Scientist: The target is a Glycomyces protein containing a bacterial EndoU nuclease domain: MPGPNSRRSGGANPLIRAALDFLKKNRKRKGGPNRMSGASLRHQQRGELKWSAREGGYRGSGYHHRPGGNDYPGRRIDPPVSRHTNGVYEARPEFQNPSPPPPFVPKKNGTVNTFFPDDWSPQKVDRATTEAFKNGRKFIDDQGVPRWEGEFDGVKIKGGWDPDTGKIGHGYPARVADQ

The starting design is a 70-residue minibinder: MKPAGDMTDEDVKEAHRKLYQENPEEFKKFLKELEAELKAEGAKDAKEMIFDMMRDVPGIDILQVNELLQ

The two are predicted to dock like this:
């Protein structure tokens, strides 16, 4: 049986060596960019299900992007209720229920979501959120909540941030009326 | 393909994009091998390092990469 040492041969896969070199070089850069965590990105683009005691069941959270107009598995939307010429639209999302019935549940509080343009890739949404935050304004809203607003490629983007660390929290498109 | 020592950052990104698009099963194996190599070198955050690398590669579904790394 070949041992694990055959998998460690450095000359066997030049792409592995190239990737390792890339990663080592980039570890020496000044502090990393202020970008959403992987968890925040999943929340933003695929959403999640959370138990809500107030509503007596699971409810959806997040879900602001449908690449190519396609829902992530276990998601669906009602027909959009508004649409801006920049590609942002609003729709009520539903999430497959981990504990049916019912088979699908809405967002917490029945929230209508904004969605990034369908022709943006997931990477573009990530980059847009990062750049809009970097170049945007940060403030405390009238309810004492830390917020930010910015713009990328004609789309206004907003969200929350942590004033203690300066780190971006979440990001999503502004309402169609505010685009 | 250029030797690994001669690849620019853009060469590395393009090679990853091509592998992702042309051979998804080999891409999945590549991610697992890369994670193992990083761990063997002592990285405690190998998955995060790979995710951050891939999120800058155009044409790769970064959420699919995130799932493959779980």

Where do they meet?

Colleague: The binder covers a largely hydrophobic helical face of the target, including L15, A19, L20, F22 and L23. It also reaches a more polar region around target R35, G38, R46, Q123 and D126. All structures and binding changes here are computed predictions, not observations.

Scientist: What does E22D do?

Colleague: Binder E22, in helix 1, has no stable target contact. Predicted binding is unchanged, so the starting design remains the incumbent, our best so far. Aspartate keeps the charge and makes no contact either.

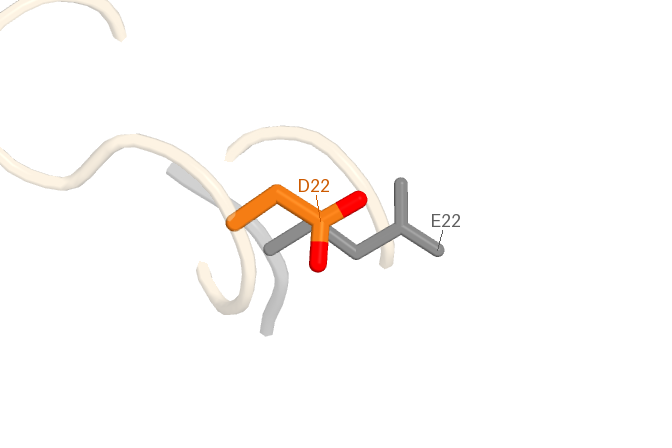
E22D, with the old side chain gray and the new orange; target residues, blue in close-ups, are too distant to appear. The close-ups each come from a single predicted structure, whose polar contacts are dashed; the text goes by what most predictions agree on, which may be fewer bonds.

Scientist: And F51L, in helix 3?

Colleague: F51 rests against target G38 and L41. The replacement brings a predicted gain and becomes the incumbent. Leucine only grazes target S37 and G38, but binder E48 and N66 now hydrogen-bond to the G38 backbone, while some contacts with target R46, P122 and Q123 disappear. Removing the bulky ring may let neighboring residues settle closer.

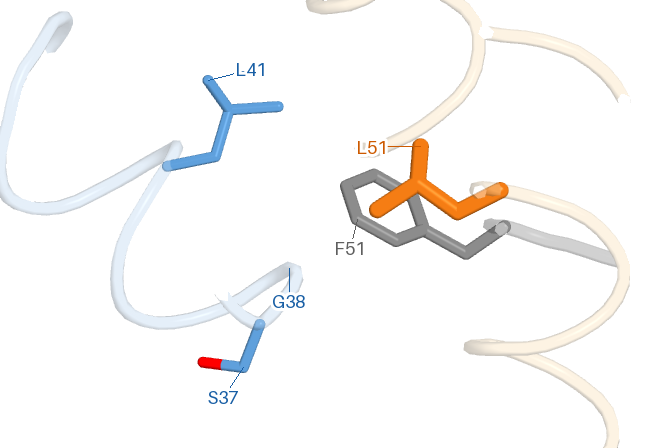
F51L beside target S37, G38 and L41.

Scientist: What about K29Q?

Colleague: Binder K29, in helix 2, does not engage the target. The step is neutral in silico and is not kept. Glutamine is equally uninvolved.

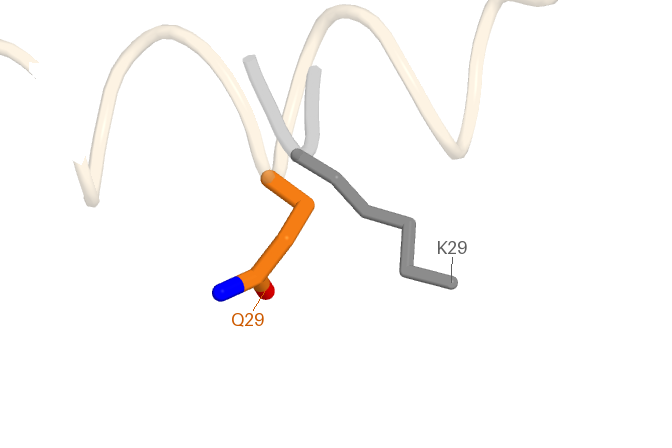
K29Q, with no target residue near enough to show.

Scientist: And Q70G?

Colleague: Q70 ends the binder and has no persistent target contact. Glycine is predicted to impair binding, so glutamine stays. G70 makes no contact either, and the contacts do not explain the loss.

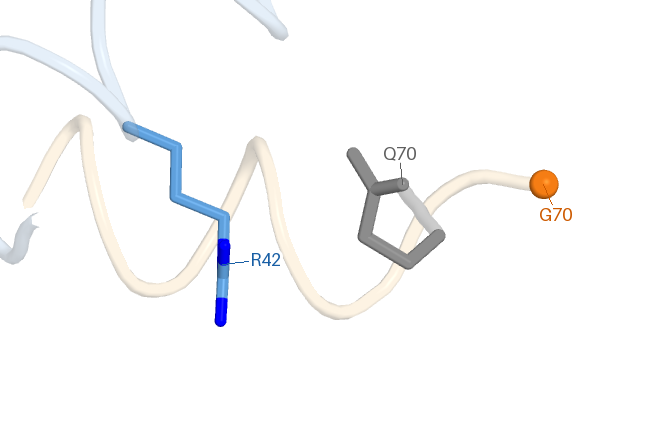
Q70G with target R42.

Scientist: How do V12M and E48L fare together?

Colleague: V12, in helix 1, touches target F22. E48, in helix 3, lies against target S37 and bonds to the G38 backbone. The pair underperforms in silico and is dropped. Methionine reaches target A18 as well as F22, but L48 disengages, and binder H16 leaves target A19. Losing E48's hydrogen bond is a plausible cause, though neither replacement is tested alone.

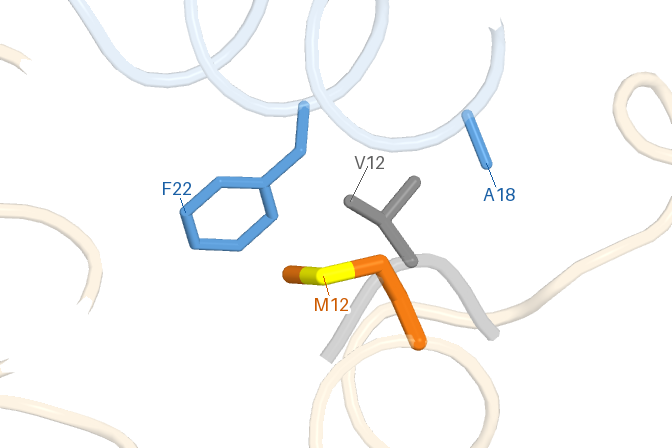
V12M beside target A18 and F22.

Scientist: What happens with E41M?

Colleague: Binder E41, in helix 2, forms a salt bridge with target K24. Predicted binding holds level, and the incumbent stands. Methionine lies against target L20 and K24, so nonpolar contact may compensate for the lost charge pair.

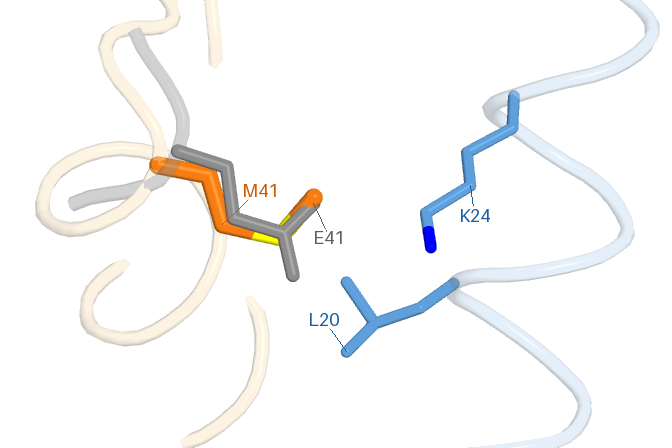
E41M beside target L20 and K24.

Scientist: And Q21K with N66F?

Colleague: Q21, in helix 1, has no regular target partner. N66, in helix 4, bonds to the target's G38 backbone and nestles against G38 and L41. The result is a predicted loss, and neither is kept. Phenylalanine touches target G38, A39 and R42, but its ring cannot supply that hydrogen bond. This may explain the loss, although Q21K could contribute.

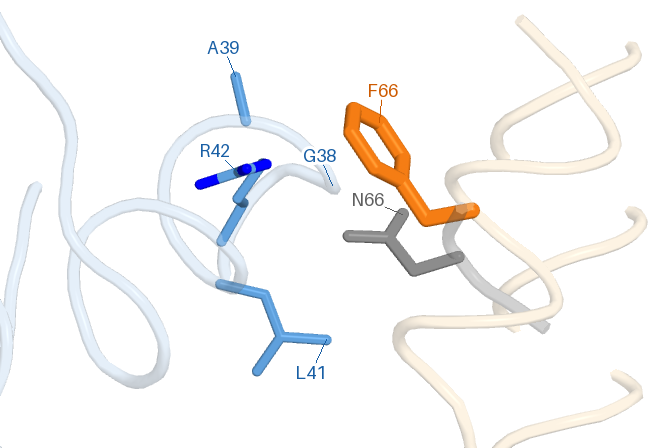
N66F among target G38, A39, L41 and R42.

Scientist: What about N66H alone?

Colleague: It replaces the same asparagine at target G38 and L41. It underperforms the incumbent in silico, so N66 stays. Histidine touches target G38 and R42 without the backbone bond. Polarity alone seems insufficient: asparagine's size and geometry probably matter.

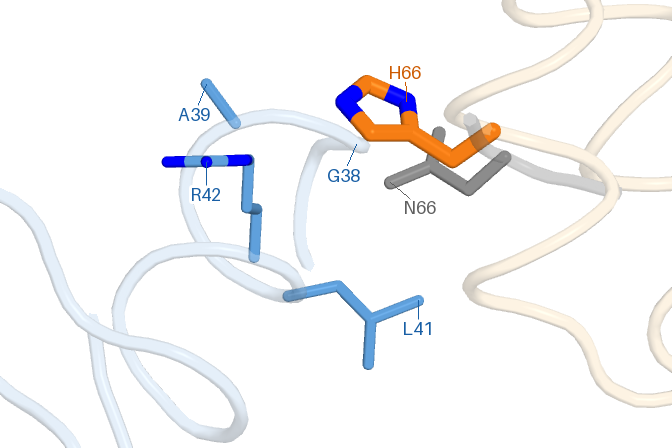
N66H among target G38, A39, L41 and R42.

Scientist: And R55P with N66P?

Colleague: R55, in helix 3, bonds to the target's M36 backbone, forms a salt bridge with D126 and lies against R35 despite their like charges. N66 holds target G38. The predicted loss is large, and the pair is discarded. The binder cannot be placed reliably, so its new contacts are unknown. Proline lacks a backbone amide hydrogen and could disrupt both helices, besides removing those side-chain bonds.

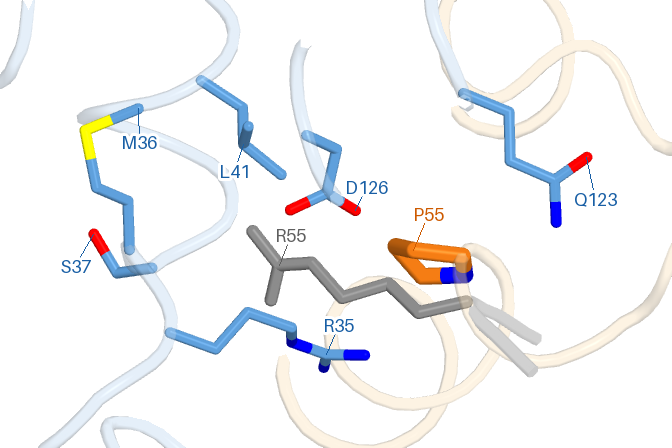
R55P with target R35, M36, S37, L41, Q123 and D126.

Scientist: What comes of M49E with N66S?

Colleague: M49, in helix 3, just brushes target L23, while N66 again starts at target G38 and L41. Together they are predicted to impair binding, leaving the incumbent in place. E49 gains a salt bridge with target R27, and S66 bonds to target R42 instead of G38. These new bonds may not repay the lost one. Every N66 replacement accompanies a predicted loss, though only histidine isolates the position.

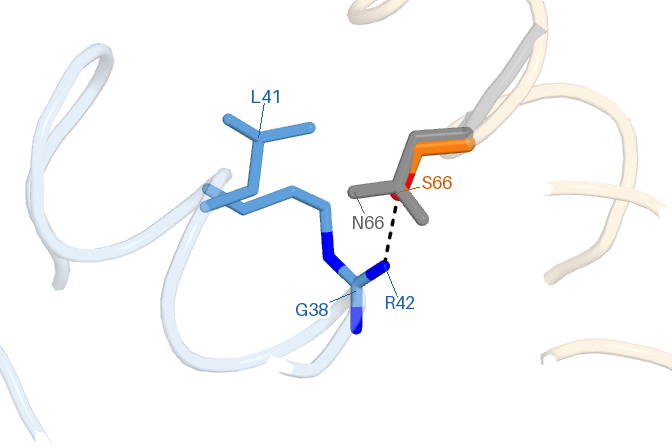
N66S beside target G38, L41 and R42.

Scientist: And M1K?

Colleague: M1, in the binder's opening loop, touches target P14 and L15. There is no clear predicted change, and methionine stays. Lysine loses those contacts, suggesting they contribute little.

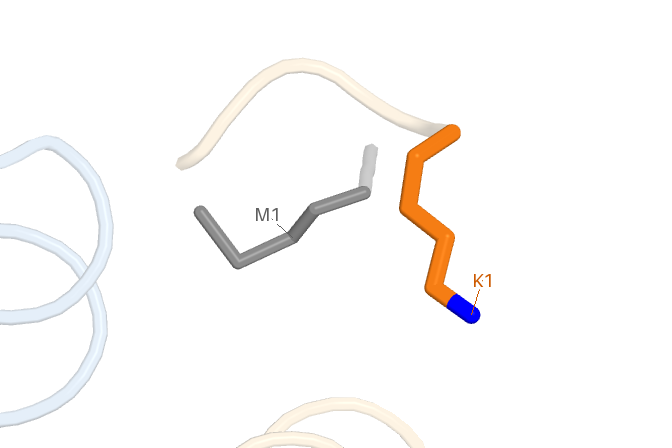
M1K, with the old binder overlaid on the new pose and no target residue close enough to draw.

Scientist: What about A4Q, in the same loop?

Colleague: A4 sits against target R17 and A18. The replacement roughly ties in silico and is not adopted. Both Q4 and binder M1 come away from the target, again suggesting a loosely held terminus.

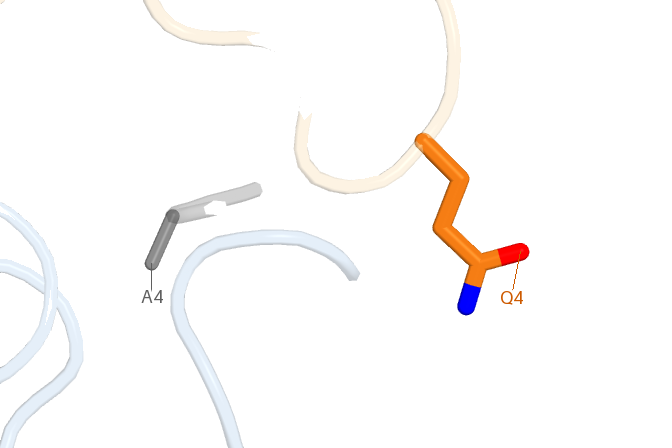
A4Q, with the old binder overlaid on the new pose and no target residue within drawing range.

Scientist: How about D56E with L63V?

Colleague: D56, in helix 3, forms a salt bridge with target R35. L63, in helix 4, touches target L41, Q45, R46 and P122. This pair outperforms in silico and becomes the incumbent. E56 keeps the bridge, and V63 keeps those neighbors except P122. Binder D52 now pairs with target R35, binder L51 reaches target L41, and the R55 backbone bonds to target Q123, although binder I60 loses its bond there. A longer acid and a smaller hydrophobe may seat the helices better, but their shares cannot be separated.

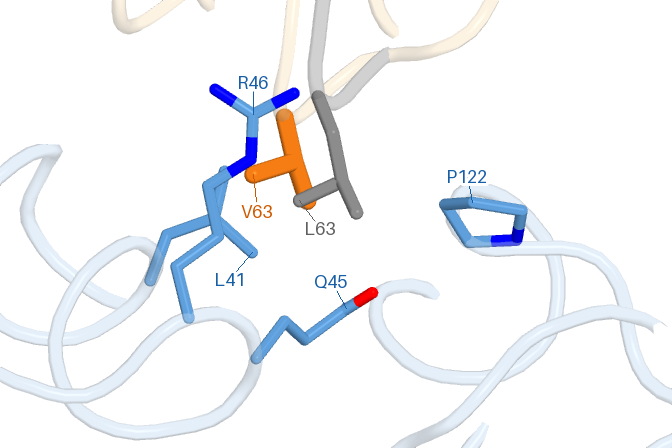
L63V with target L41, Q45, R46 and P122.

Scientist: What does E48Q do?

Colleague: E48 meets target S37 and bonds to the G38 backbone. Predicted binding is about the same, so glutamate stays. Glutamine only skims target M36, S37 and G38, and the bridge from binder D52 to target R35 goes. E48's hydrogen bond thus looks dispensable here, which cautions against blaming it alone for the V12M and E48L result.

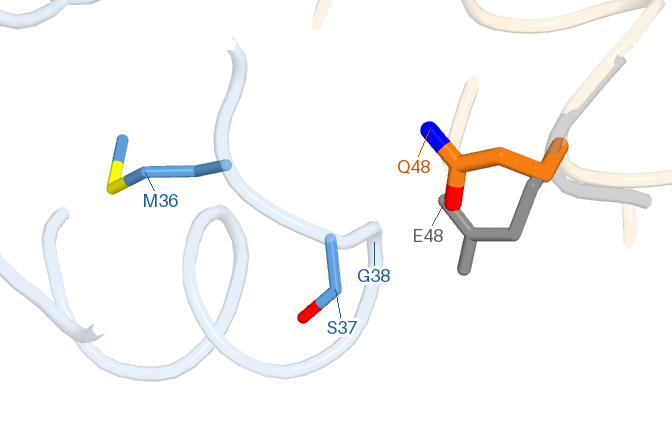
E48Q beside target M36, S37 and G38.

Scientist: And Q64Y?

Colleague: Q64, in helix 4, scarcely reaches target R46. The step makes no appreciable difference in silico and is set aside. Tyrosine's contact is just as marginal, so the ring probably adds little at this edge.

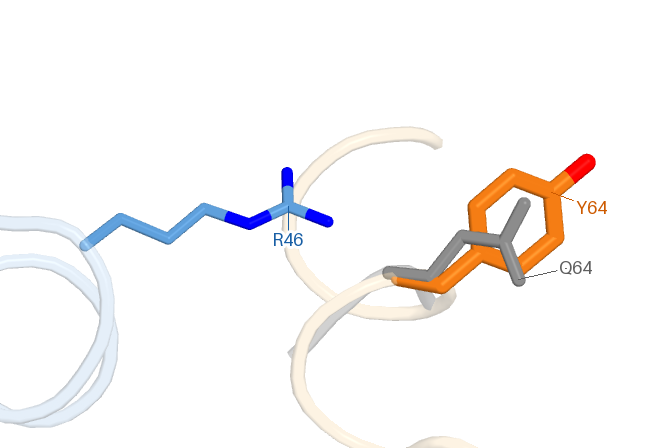
Q64Y beside target R46.

Scientist: What about M49Q?

Colleague: M49 lightly touches target L23 and K30. The prediction is essentially unchanged, and the incumbent holds. Glutamine rests against target K30, suggesting this position tolerates a neutral polar side chain.

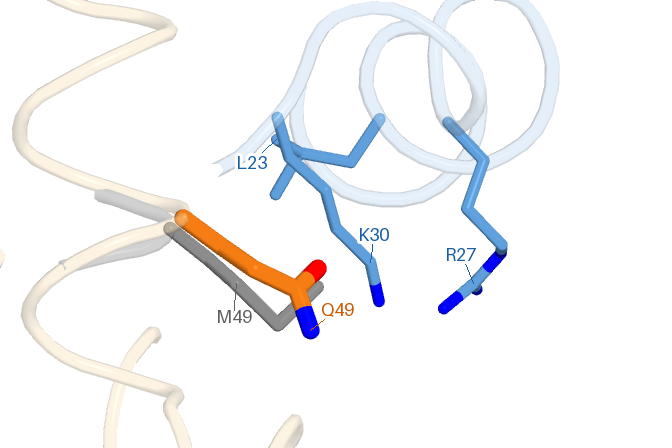
M49Q with target L23, R27 and K30.

Scientist: Which design is best overall?

Colleague: The one carrying F51L, D56E and L63V, with a large predicted gain over the start and a confidently modelled interface: MKPAGDMTDEDVKEAHRKLYQENPEEFKKFLKELEAELKAEGAKDAKEMILDMMREVPGIDIVQVNELLQ

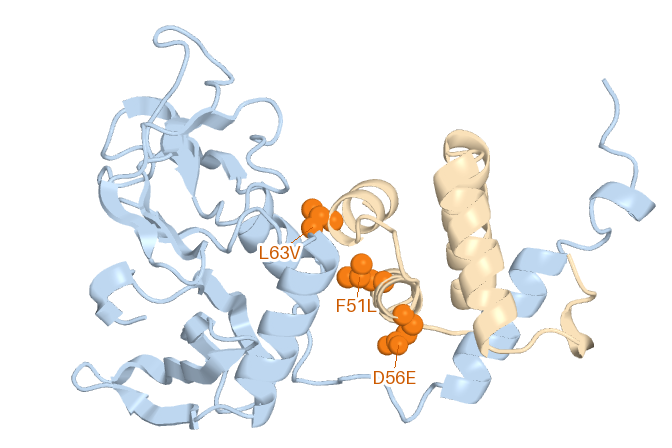
The final complex, with the target pale blue, the binder pale orange and side chains changed from the start as orange spheres.

Scientist: So what does this target want from a binder?

Colleague: The predictions favor designs with nonpolar cover over the target's L15 to L23 helix, supplied by binder V12, F30, L34, L38 and M53, though none is varied alone. Near target G38 and L41, they favor leucine over phenylalanine at binder position 51, and asparagine at 66 to bond with the backbone. They also favor binder E56 and V63 together, the acid joining D52 at target R35 and the valine joining I62 at target L41. Binder R55 links target M36, Q123 and D126.

They argue against replacing N66, putting prolines at 55 and 66, combining V12M with E48L, or ending in glycine. The single replacements at binder positions 1, 4, 22, 29, 41, 48, 49 and 64 offer no predicted advantage.